# An antibody against a Pseudomonas phage head morphogenesis protein

At the centre of this site sat an aspartate, a negative charge lodged between a proline and a leucine at the start of a helix. It belonged to our target, a phage head morphogenesis domain-containing protein from Pseudomonas.

The target sequence, possibly a single domain: MRIRKLQNDIADSERLGMQVKFMHLSALTPTSREQHIERHGELFTGQQMLDWWAEGDNRVRCRCACTPVLLDRQGKPMTPDLIANAKQALKAFKLS

The starting antibody Fv: VH: QVQLQESGGGLVQPRGSLKLSCAASGFKFNVSSMNWVRQAPGKGLEWVARIIIEEVEYATYYADSVRDRFTISRDDSQSMLYLQMNNLKTEDTGIYYCVRDQLNGEGDYWGQGTTLTVSS VL: DIQLTQSPSSLAVSAGEKVTMNCKSSQNLLLVAQGKNYLAWYRQKPGQSPKLLIYWASTRDSGVPDRFTGSGSGTDFTLTISSVQAEDLAVYYCKQYFNGYTFGGGTKLEIK

Structure prediction before any mutation:
């Protein structure tokens, strides 16, 4: 279950003192909801992700996921190409 | 044909400043992460700085040895990469390479390099 | 920051021999969500710019001969040349690109 995995990842980061944000991943299909597509490649805190999943019917029939993105000591993403690749995929999907 | 042409190297006094340029052609510059990598005479490779693409607000990353002294920048409309170097030290001496990498980590391309000498 | 330690620092072999060199990272380079190791191998021939051989720890770049094999995961990585040729005289560097970039100190390969 995506929510339980997210909750576990949040708890682990707090227990280990790790700086992390979560990148939203949309399925990027013609049947995907527009507000879910627009989140693809965006970073959120764990609480922001939990709050969004709790709003309305965002988790109902959503094929979305999230993945943790570690931050360095300056608060910048450690794997920036992961985020850039997601943003490029979103851009290519919108042009198709 | 991918081409990366560095320029702007030379002889500079310690604490001086210099700006390097890299002209890029033969590929889509605005979807490529760009780097500067240097090599001191007879030594190994040292990454200097990296700049990502517009979609991530041109995020920049620096080696600790150059943080706060060097500024990487790019001009996508002219396909140019830059490195502004301030407060230069003798240990900054070396060949500076302009390096393209791809967003997914596949393949890169290296220029021929431009030489910086920091000497009194 | 992430440190890479290469070994040996140098070696000399005869053409046709198998060569193995190692790169050890101070931090785990495997991004589990992608299943990818953020490690690359480069070859720098005398007087030339470095050239990419291997990325994602084990994927050969376009045009790289299949005698070059990258392996390993996490913190321990290996570059193997199955049958060394004269043109393989070079210094070989590993690079991590998980957080910034770091190069190892290099392994110098000489051909007897």
């Amino acid at each position: 279950m995506r929510i339980r995995k997210l909750q576990n990842d949040i708890a682990d980061s707090e227990r280990l003192g790790m700086q992390v944000k979560f990148m939203h991943l949309s399925a990027l299909t013609p049947t995907s909801r527009e507000q879910h597509i627009e989140r693809h490649g965006e970073l959120f805190t764990g609480q922001q992700m939990l709050d969004w999943w709790a709003e309305g019917d965002n988790r109902v029939r959503c094929r979305c996921a999230c993945t943790p993105v570690l931050l360095d000591r300056q608060g910048k993403p450690m794997t920036p190409d992961l985020i850039a690749n997601a943003k490029q995929a979103l851009k290519a999907f919108k042009l198709s | 044909q991918v081409q990366l042409q560095e320029s702007g190297g030379g002889l500079v006094q310690p604490r001086g400043s210099l700006k390097l340029s890299c002209a890029a052609s033969g590929f889509k510059f605005n979807v490529s992460s760009m780097n500067w990598v240097r090599q001191a005479p007879g030594k190994g490779l040292e990454w200097v700085a990296r700049i990502i693409i517009e979609e991530v607000e041109y995020a920049t990353y620096y080696a600790d040895s150059v943080r706060d002294r060097f500024t990487i920048s790019r001009d996508d409309s002219q396909s140019m990469l830059y490195l502004q170097m301030n407060n230069l030290k003798t240990e900054d001496t070396g060949i500076y390479y302009c390096v393209r990498d791809q967003l997914n980590g596949e393949g890169d391309y290296w220029g021929q390099g431009t030489t910086l000498t920091v000497s009194s | 920051d992430i440190q890479l330690t290469q070994s040996p620092s140098s070696l000399a072999v005869s053409a046709g021999e198998k060569v193995t060199m190692n790169c050890k990272s101070s931090q785990n380079l495997l991004l589990v969500a992608q299943g990818k190791n953020y490690l690359a191998w480069y070859r720098q021939k005398p007087g030339q710019s470095p050239k990419l051989l291997i990325y994602w720890a084990s994927t050969r770049d376009s045009g790289v001969p299949d005698r070059f094999t990258g392996s390993g995961s996490g913190t321990d990585f290996t570059l193997t040349i199955s049958s060394v040729q004269a043109e393989d005289l070079a210094v070989y560097y590993c690079k991590q690109y998980f957080n910034g970039y770091t190069f190892g100190g290099g392994t110098k390969l000489e051909i007897k």

Every structure and binding outcome here came from computation, not experiment. Residues are numbered sequentially along each chain, not by an antibody scheme. Each design was compared with its parent, the best design up to that point.

At the outset, target Asp81 formed a salt bridge with heavy Arg50, with the like charge of heavy Asp101 nearby. CDR-H2 lay along the target helix from Pro80 to Lys91, while the light chain covered target Met78, Thr79 and Leu82.

## The light-chain loops and CDR-H3

We began with light Tyr101Lys in CDR-L3, where the tyrosine had no consistent contact with the target. The design was predicted to bind far worse, and no reliable binding mode emerged. Direct contacts did not explain this.

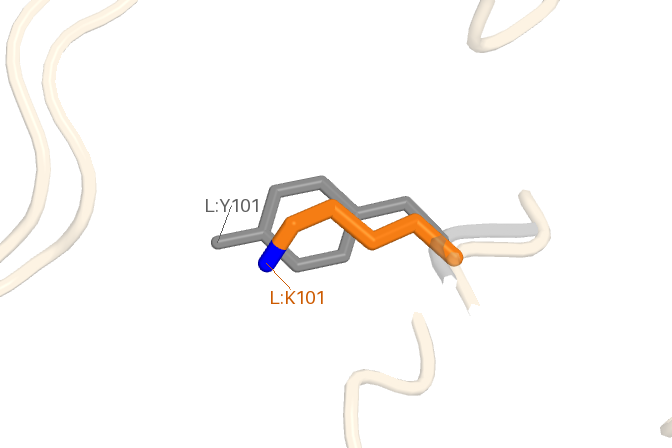
Light Tyr101Lys is overlaid on the parent's pose, with the old side chain gray and the new one orange; target residues, blue elsewhere, are too distant to be drawn. The close-ups each come from a single predicted structure, whose polar contacts are dashed; the discussion ignores those that don't recur across predictions.

The next design paired heavy Asn104Thr with light Asn99Trp. The heavy asparagine had grazed target Asn85, and the light one had rested on target Met78. Together the mutations were computed to be highly unfavorable. The antibody could not be placed with confidence; tryptophan may have crowded the site, but either mutation could have been responsible.

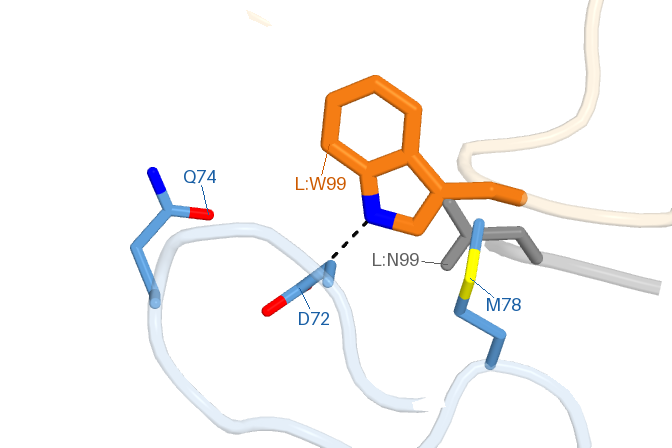
Light Asn99Trp is shown with target Asp72, Gln74 and Met78.

Heavy Asn104Tyr then came with light Tyr38Ser, replacing the same asparagine near target Asn85 and a ring that lay against target Thr79. This pair was predicted to weaken binding greatly. Again there was no dependable pose, and the two effects could not be separated.

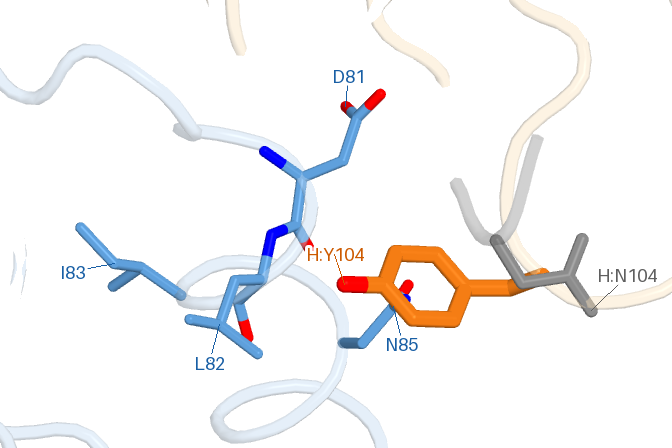
Heavy Asn104Tyr is overlaid on the parent's pose beside target Asp81, Leu82, Ile83 and Asn85.

Light Phe98Tyr added a hydroxyl to a ring that sat against target Met78 and Thr79. It was predicted to destabilize the complex. The antibody adopted a different pose, with the tyrosine on target Leu82, perhaps because a polar tip suited the original, largely nonpolar spot poorly.

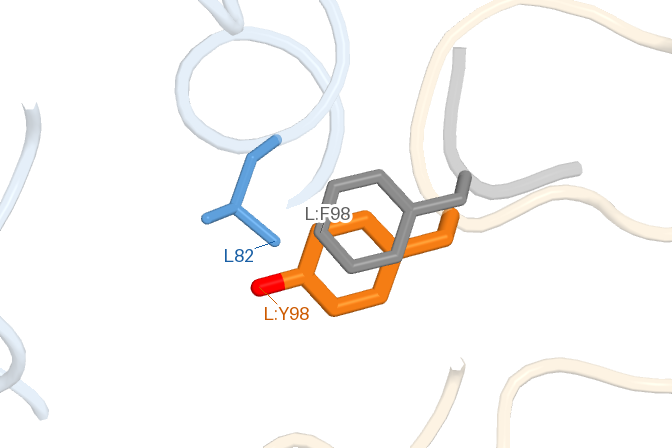
Light Phe98Tyr is shown with target Leu82, with the parent overlaid on the new pose.

Light Tyr38Asn changed only the CDR-L1 ring over target Thr79. The predicted binding was far worse, and the complex had no well-defined arrangement. A short polar side chain probably could not replace the ring's broad surface, which would also fit the earlier serine.

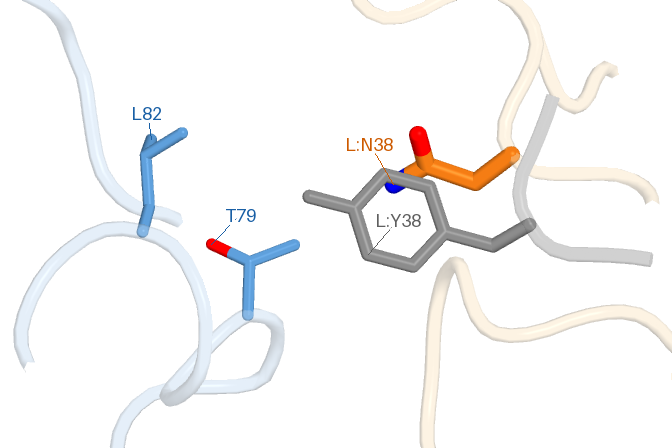
Light Tyr38Asn is shown with target Thr79 and Leu82.

## CDR-H1 and the target helix

Still on the starting antibody, heavy Val31Ser replaced a valine that leaned on target Gln88. This design was predicted to bind better and became the parent. The serine made a hydrogen bond to that glutamine, whose polar amide likely preferred a hydroxyl to methyl groups.

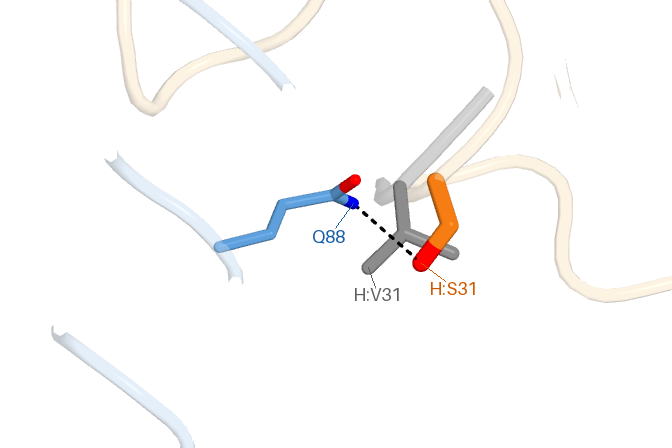
Heavy Val31Ser is shown with target Gln88.

Two positions along, heavy Ser33Asp replaced a hydrogen-bond partner of target Asp81. The mutation was computed to be unfavorable. The new aspartate hardly reached target Asp81, which lost its salt bridge to heavy Arg50 and its proximity to heavy Asp101. Repulsion between carboxylates was the likely cause.

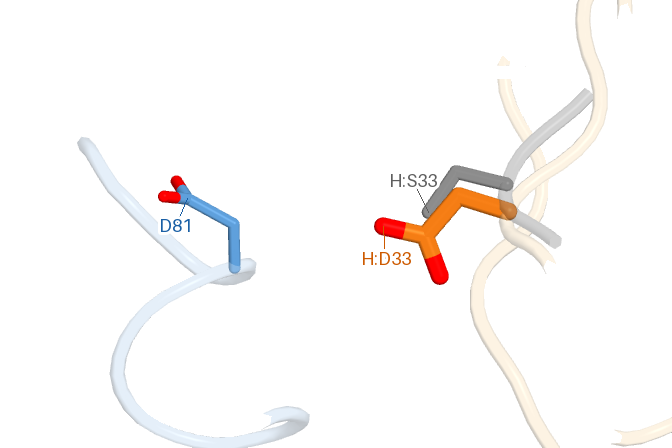
Heavy Ser33Asp is shown with target Asp81.

## Around target Met78, Leu82 and Gln88

Light Asn99Ile put a branched hydrocarbon in place of the amide beside target Met78. It was predicted to weaken binding. Isoleucine still met the methionine, so the contacts offered no clear reason; asparagine may have suited the loop's shape better.

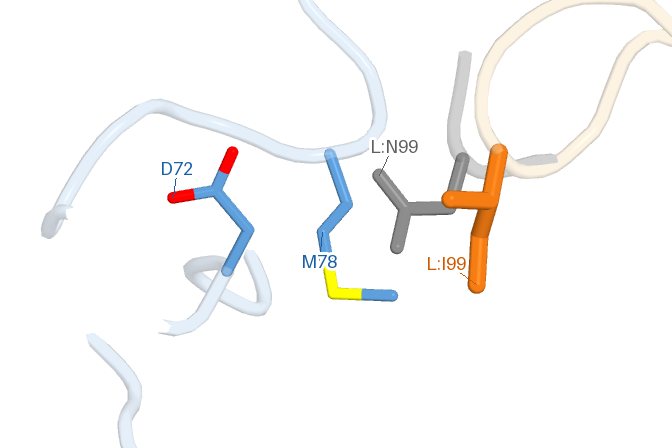
Light Asn99Ile is shown with target Asp72 and Met78.

Light Gln34Gly removed a side chain that lay on target Leu82. The resulting antibody was predicted to bind worse. Glycine kept no lasting contact, suggesting that the glutamine's packing mattered, although a more flexible loop could also have contributed.

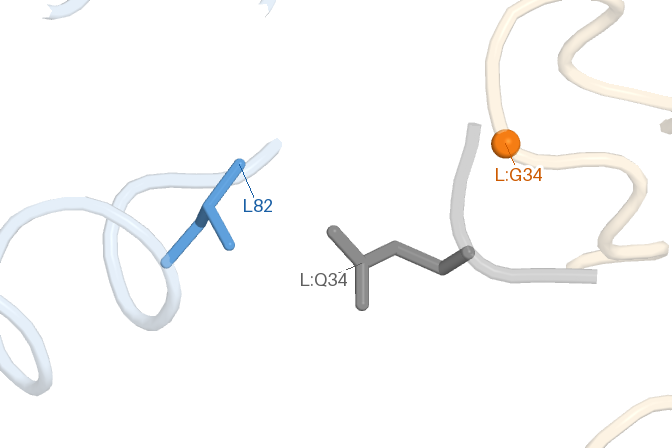
Light Gln34Gly is shown with target Leu82.

Heavy Ser31Tyr and heavy Leu103Tyr arrived together. The serine had hydrogen-bonded to target Gln88, and the leucine had just brushed target Asp81. The combination was predicted to destabilize the complex severely. Heavy Tyr31 made a backbone hydrogen bond with target Gln88, which heavy Tyr103 only skimmed. The added bulk may have fitted poorly along the helix, but neither ring was tested alone.

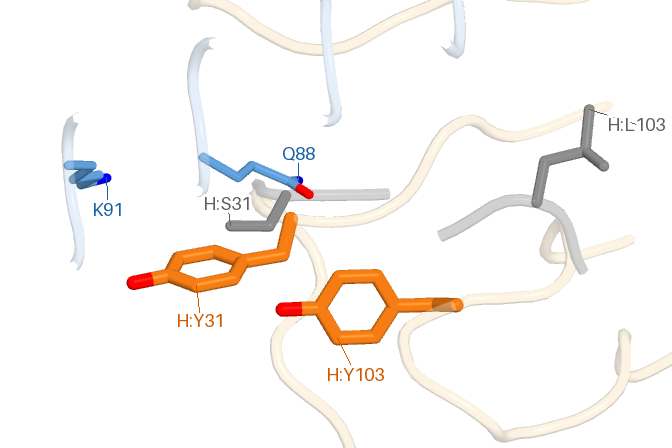
Heavy Leu103Tyr and Ser31Tyr are shown with target Gln88 and Lys91, with the parent overlaid on the new pose.

Light Leu31Phe enlarged a residue in marginal contact with target Thr79 and Leu82. It was computed to be unfavorable. The ring reached target Leu70, and why that new hydrophobic contact failed to help was unclear.

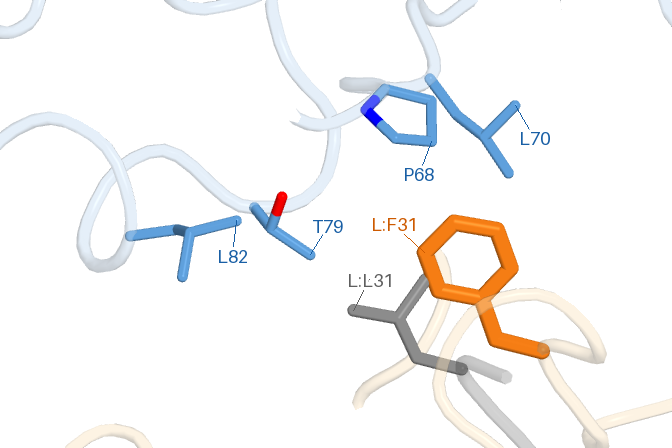
Light Leu31Phe is shown with target Pro68, Leu70, Thr79 and Leu82.

Light Asn99Leu returned to the asparagine on target Met78. This design was predicted to bind far worse. Leucine kept that contact and also pressed against target Asp72, possibly shielding a charge from water without offering a hydrogen bond. Every design with a hydrophobic replacement here had now fallen behind its parent.

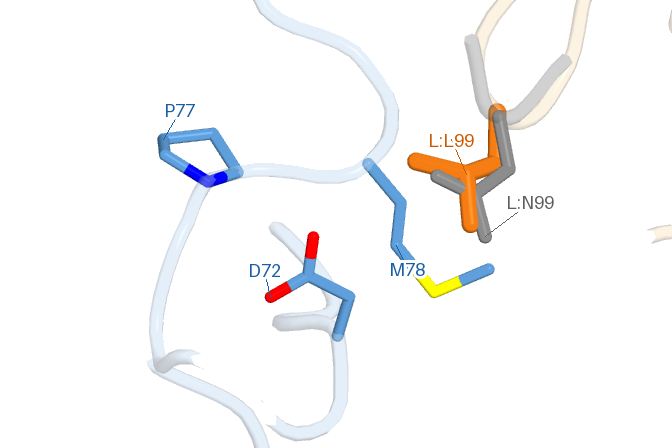
Light Asn99Leu is shown with target Asp72, Pro77 and Met78.

## The target strand, loop and adjoining helix

The parent still carried only heavy Val31Ser, and its light Phe98 lay against target Leu70 and Met78. Light Phe98Leu replaced that ring. The mutation was predicted to strengthen binding and was carried forward. Leucine retained only the methionine contact. Taken with the earlier tyrosine, this suggested that a smaller, fully nonpolar side chain fitted more comfortably.

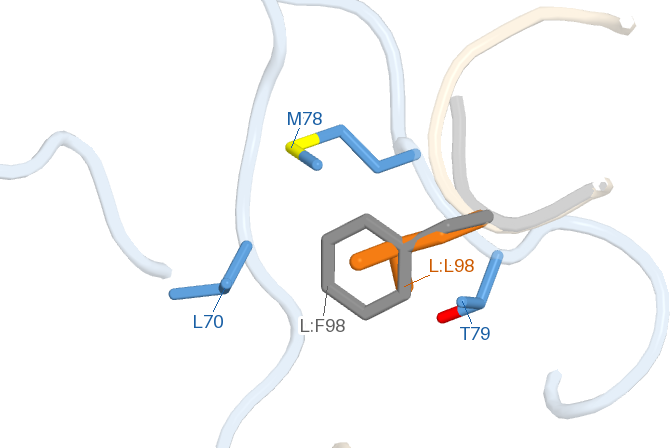
Light Phe98Leu is shown with target Leu70, Met78 and Thr79.

Next, light Ala33Ser was combined with light Tyr101Lys. The alanine had touched target Pro68, while the tyrosine still had no regular target partner. The pair was predicted to stabilize the complex, and both mutations entered the parent.

The serine stayed on target Pro68, and the lysine made no persistent contact. Meanwhile, heavy Ser31 and Ser33 lost their hydrogen bonds to target Gln88 and Asp81, so the contacts did not explain the gain. Because the lysine alone had been computed to be very unfavorable in the starting antibody, its effect probably depended on the surrounding sequence.

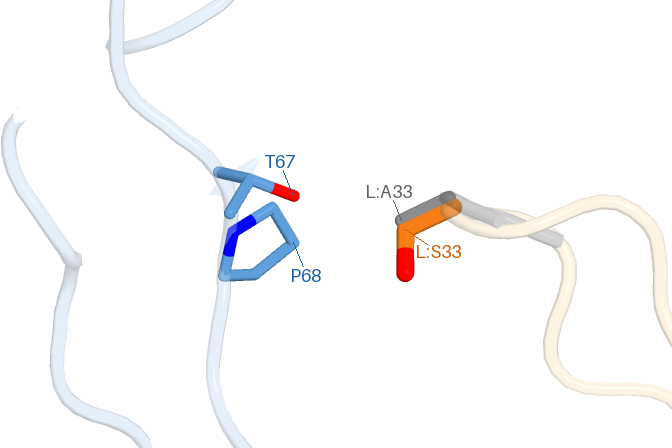
Light Ala33Ser is shown with target Thr67 and Pro68.

Heavy Ile52Leu and light Tyr38Asp altered residues resting on target Pro80 and Thr79, respectively. They were computed to be strongly unfavorable together. The leucine held on to the proline, but the aspartate lost touch with the target. Light Ser33 also came away from target Pro68, and light Leu98 from target Met78. Losing the tyrosine seemed the likelier cause, given the earlier asparagine result, though this design did not isolate it.

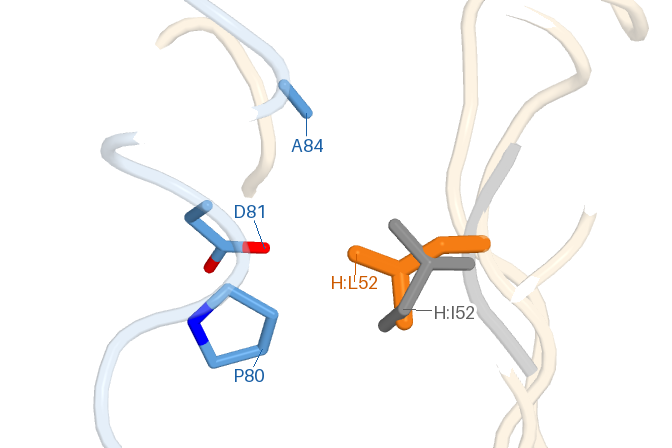
Heavy Ile52Leu is shown with target Pro80, Asp81 and Ala84.

Heavy Ser31Val and light Leu98Phe restored two starting residues. In the parent, the serine only grazed target Gln88, and the leucine sat on target Met78. The double reversion was predicted to weaken binding sharply, leaving no trustworthy pose. This design differed from the lone light Tyr101Lys design only by light Ala33Ser, so tolerating the lysine may have required heavy Ser31, light Leu98 or both.

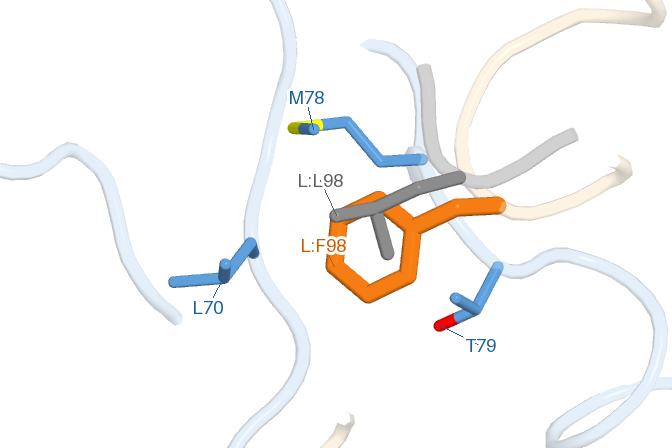
Light Leu98Phe is shown with target Leu70, Met78 and Thr79.

## The whole interface

The best design carried heavy Val31Ser with light Ala33Ser, Phe98Leu and Tyr101Lys, and it was predicted to bind far better than the start.

Its sequence: VH: QVQLQESGGGLVQPRGSLKLSCAASGFKFNSSSMNWVRQAPGKGLEWVARIIIEEVEYATYYADSVRDRFTISRDDSQSMLYLQMNNLKTEDTGIYYCVRDQLNGEGDYWGQGTTLTVSS VL: DIQLTQSPSSLAVSAGEKVTMNCKSSQNLLLVSQGKNYLAWYRQKPGQSPKLLIYWASTRDSGVPDRFTGSGSGTDFTLTISSVQAEDLAVYYCKQYLNGKTFGGGTKLEIK

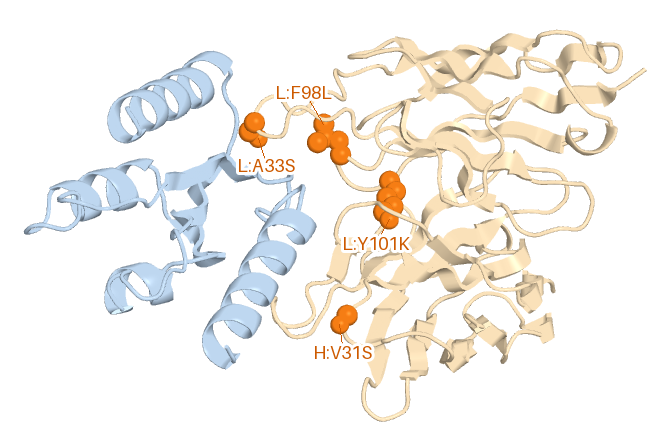
The final complex is shown with the target pale blue, the antibody pale orange and the mutated side chains as orange spheres.

What did this target want? In the modelled complex, heavy Arg50 paired with target Asp81, heavy Glu55 with target Lys91, and heavy Asp64 and light Asp1 with target Arg73. Heavy Ile52, Ile53 and Val56 gave the helix a hydrophobic surface, while heavy Thr60 and Tyr61 held the target loop at Lys76 and Pro77. None of these was mutated alone, so their roles rested on the structures.

Among the positions tested, the predictions favored tyrosine at light 38 over target Thr79, glutamine at light 34 against target Leu82, and leucine at light 98 with asparagine at light 99 around target Met78. Facing the helix, they favored small polar serines at heavy 31 and 33. Light Ser33 and Lys101 were favored only as a pair, alongside heavy Ser31 and light Leu98. The predictions argued against another negative charge near target Asp81, short polar residues at light 38, hydrophobic residues at light 99, and aromatic rings in place of leucine at light 31 or 98.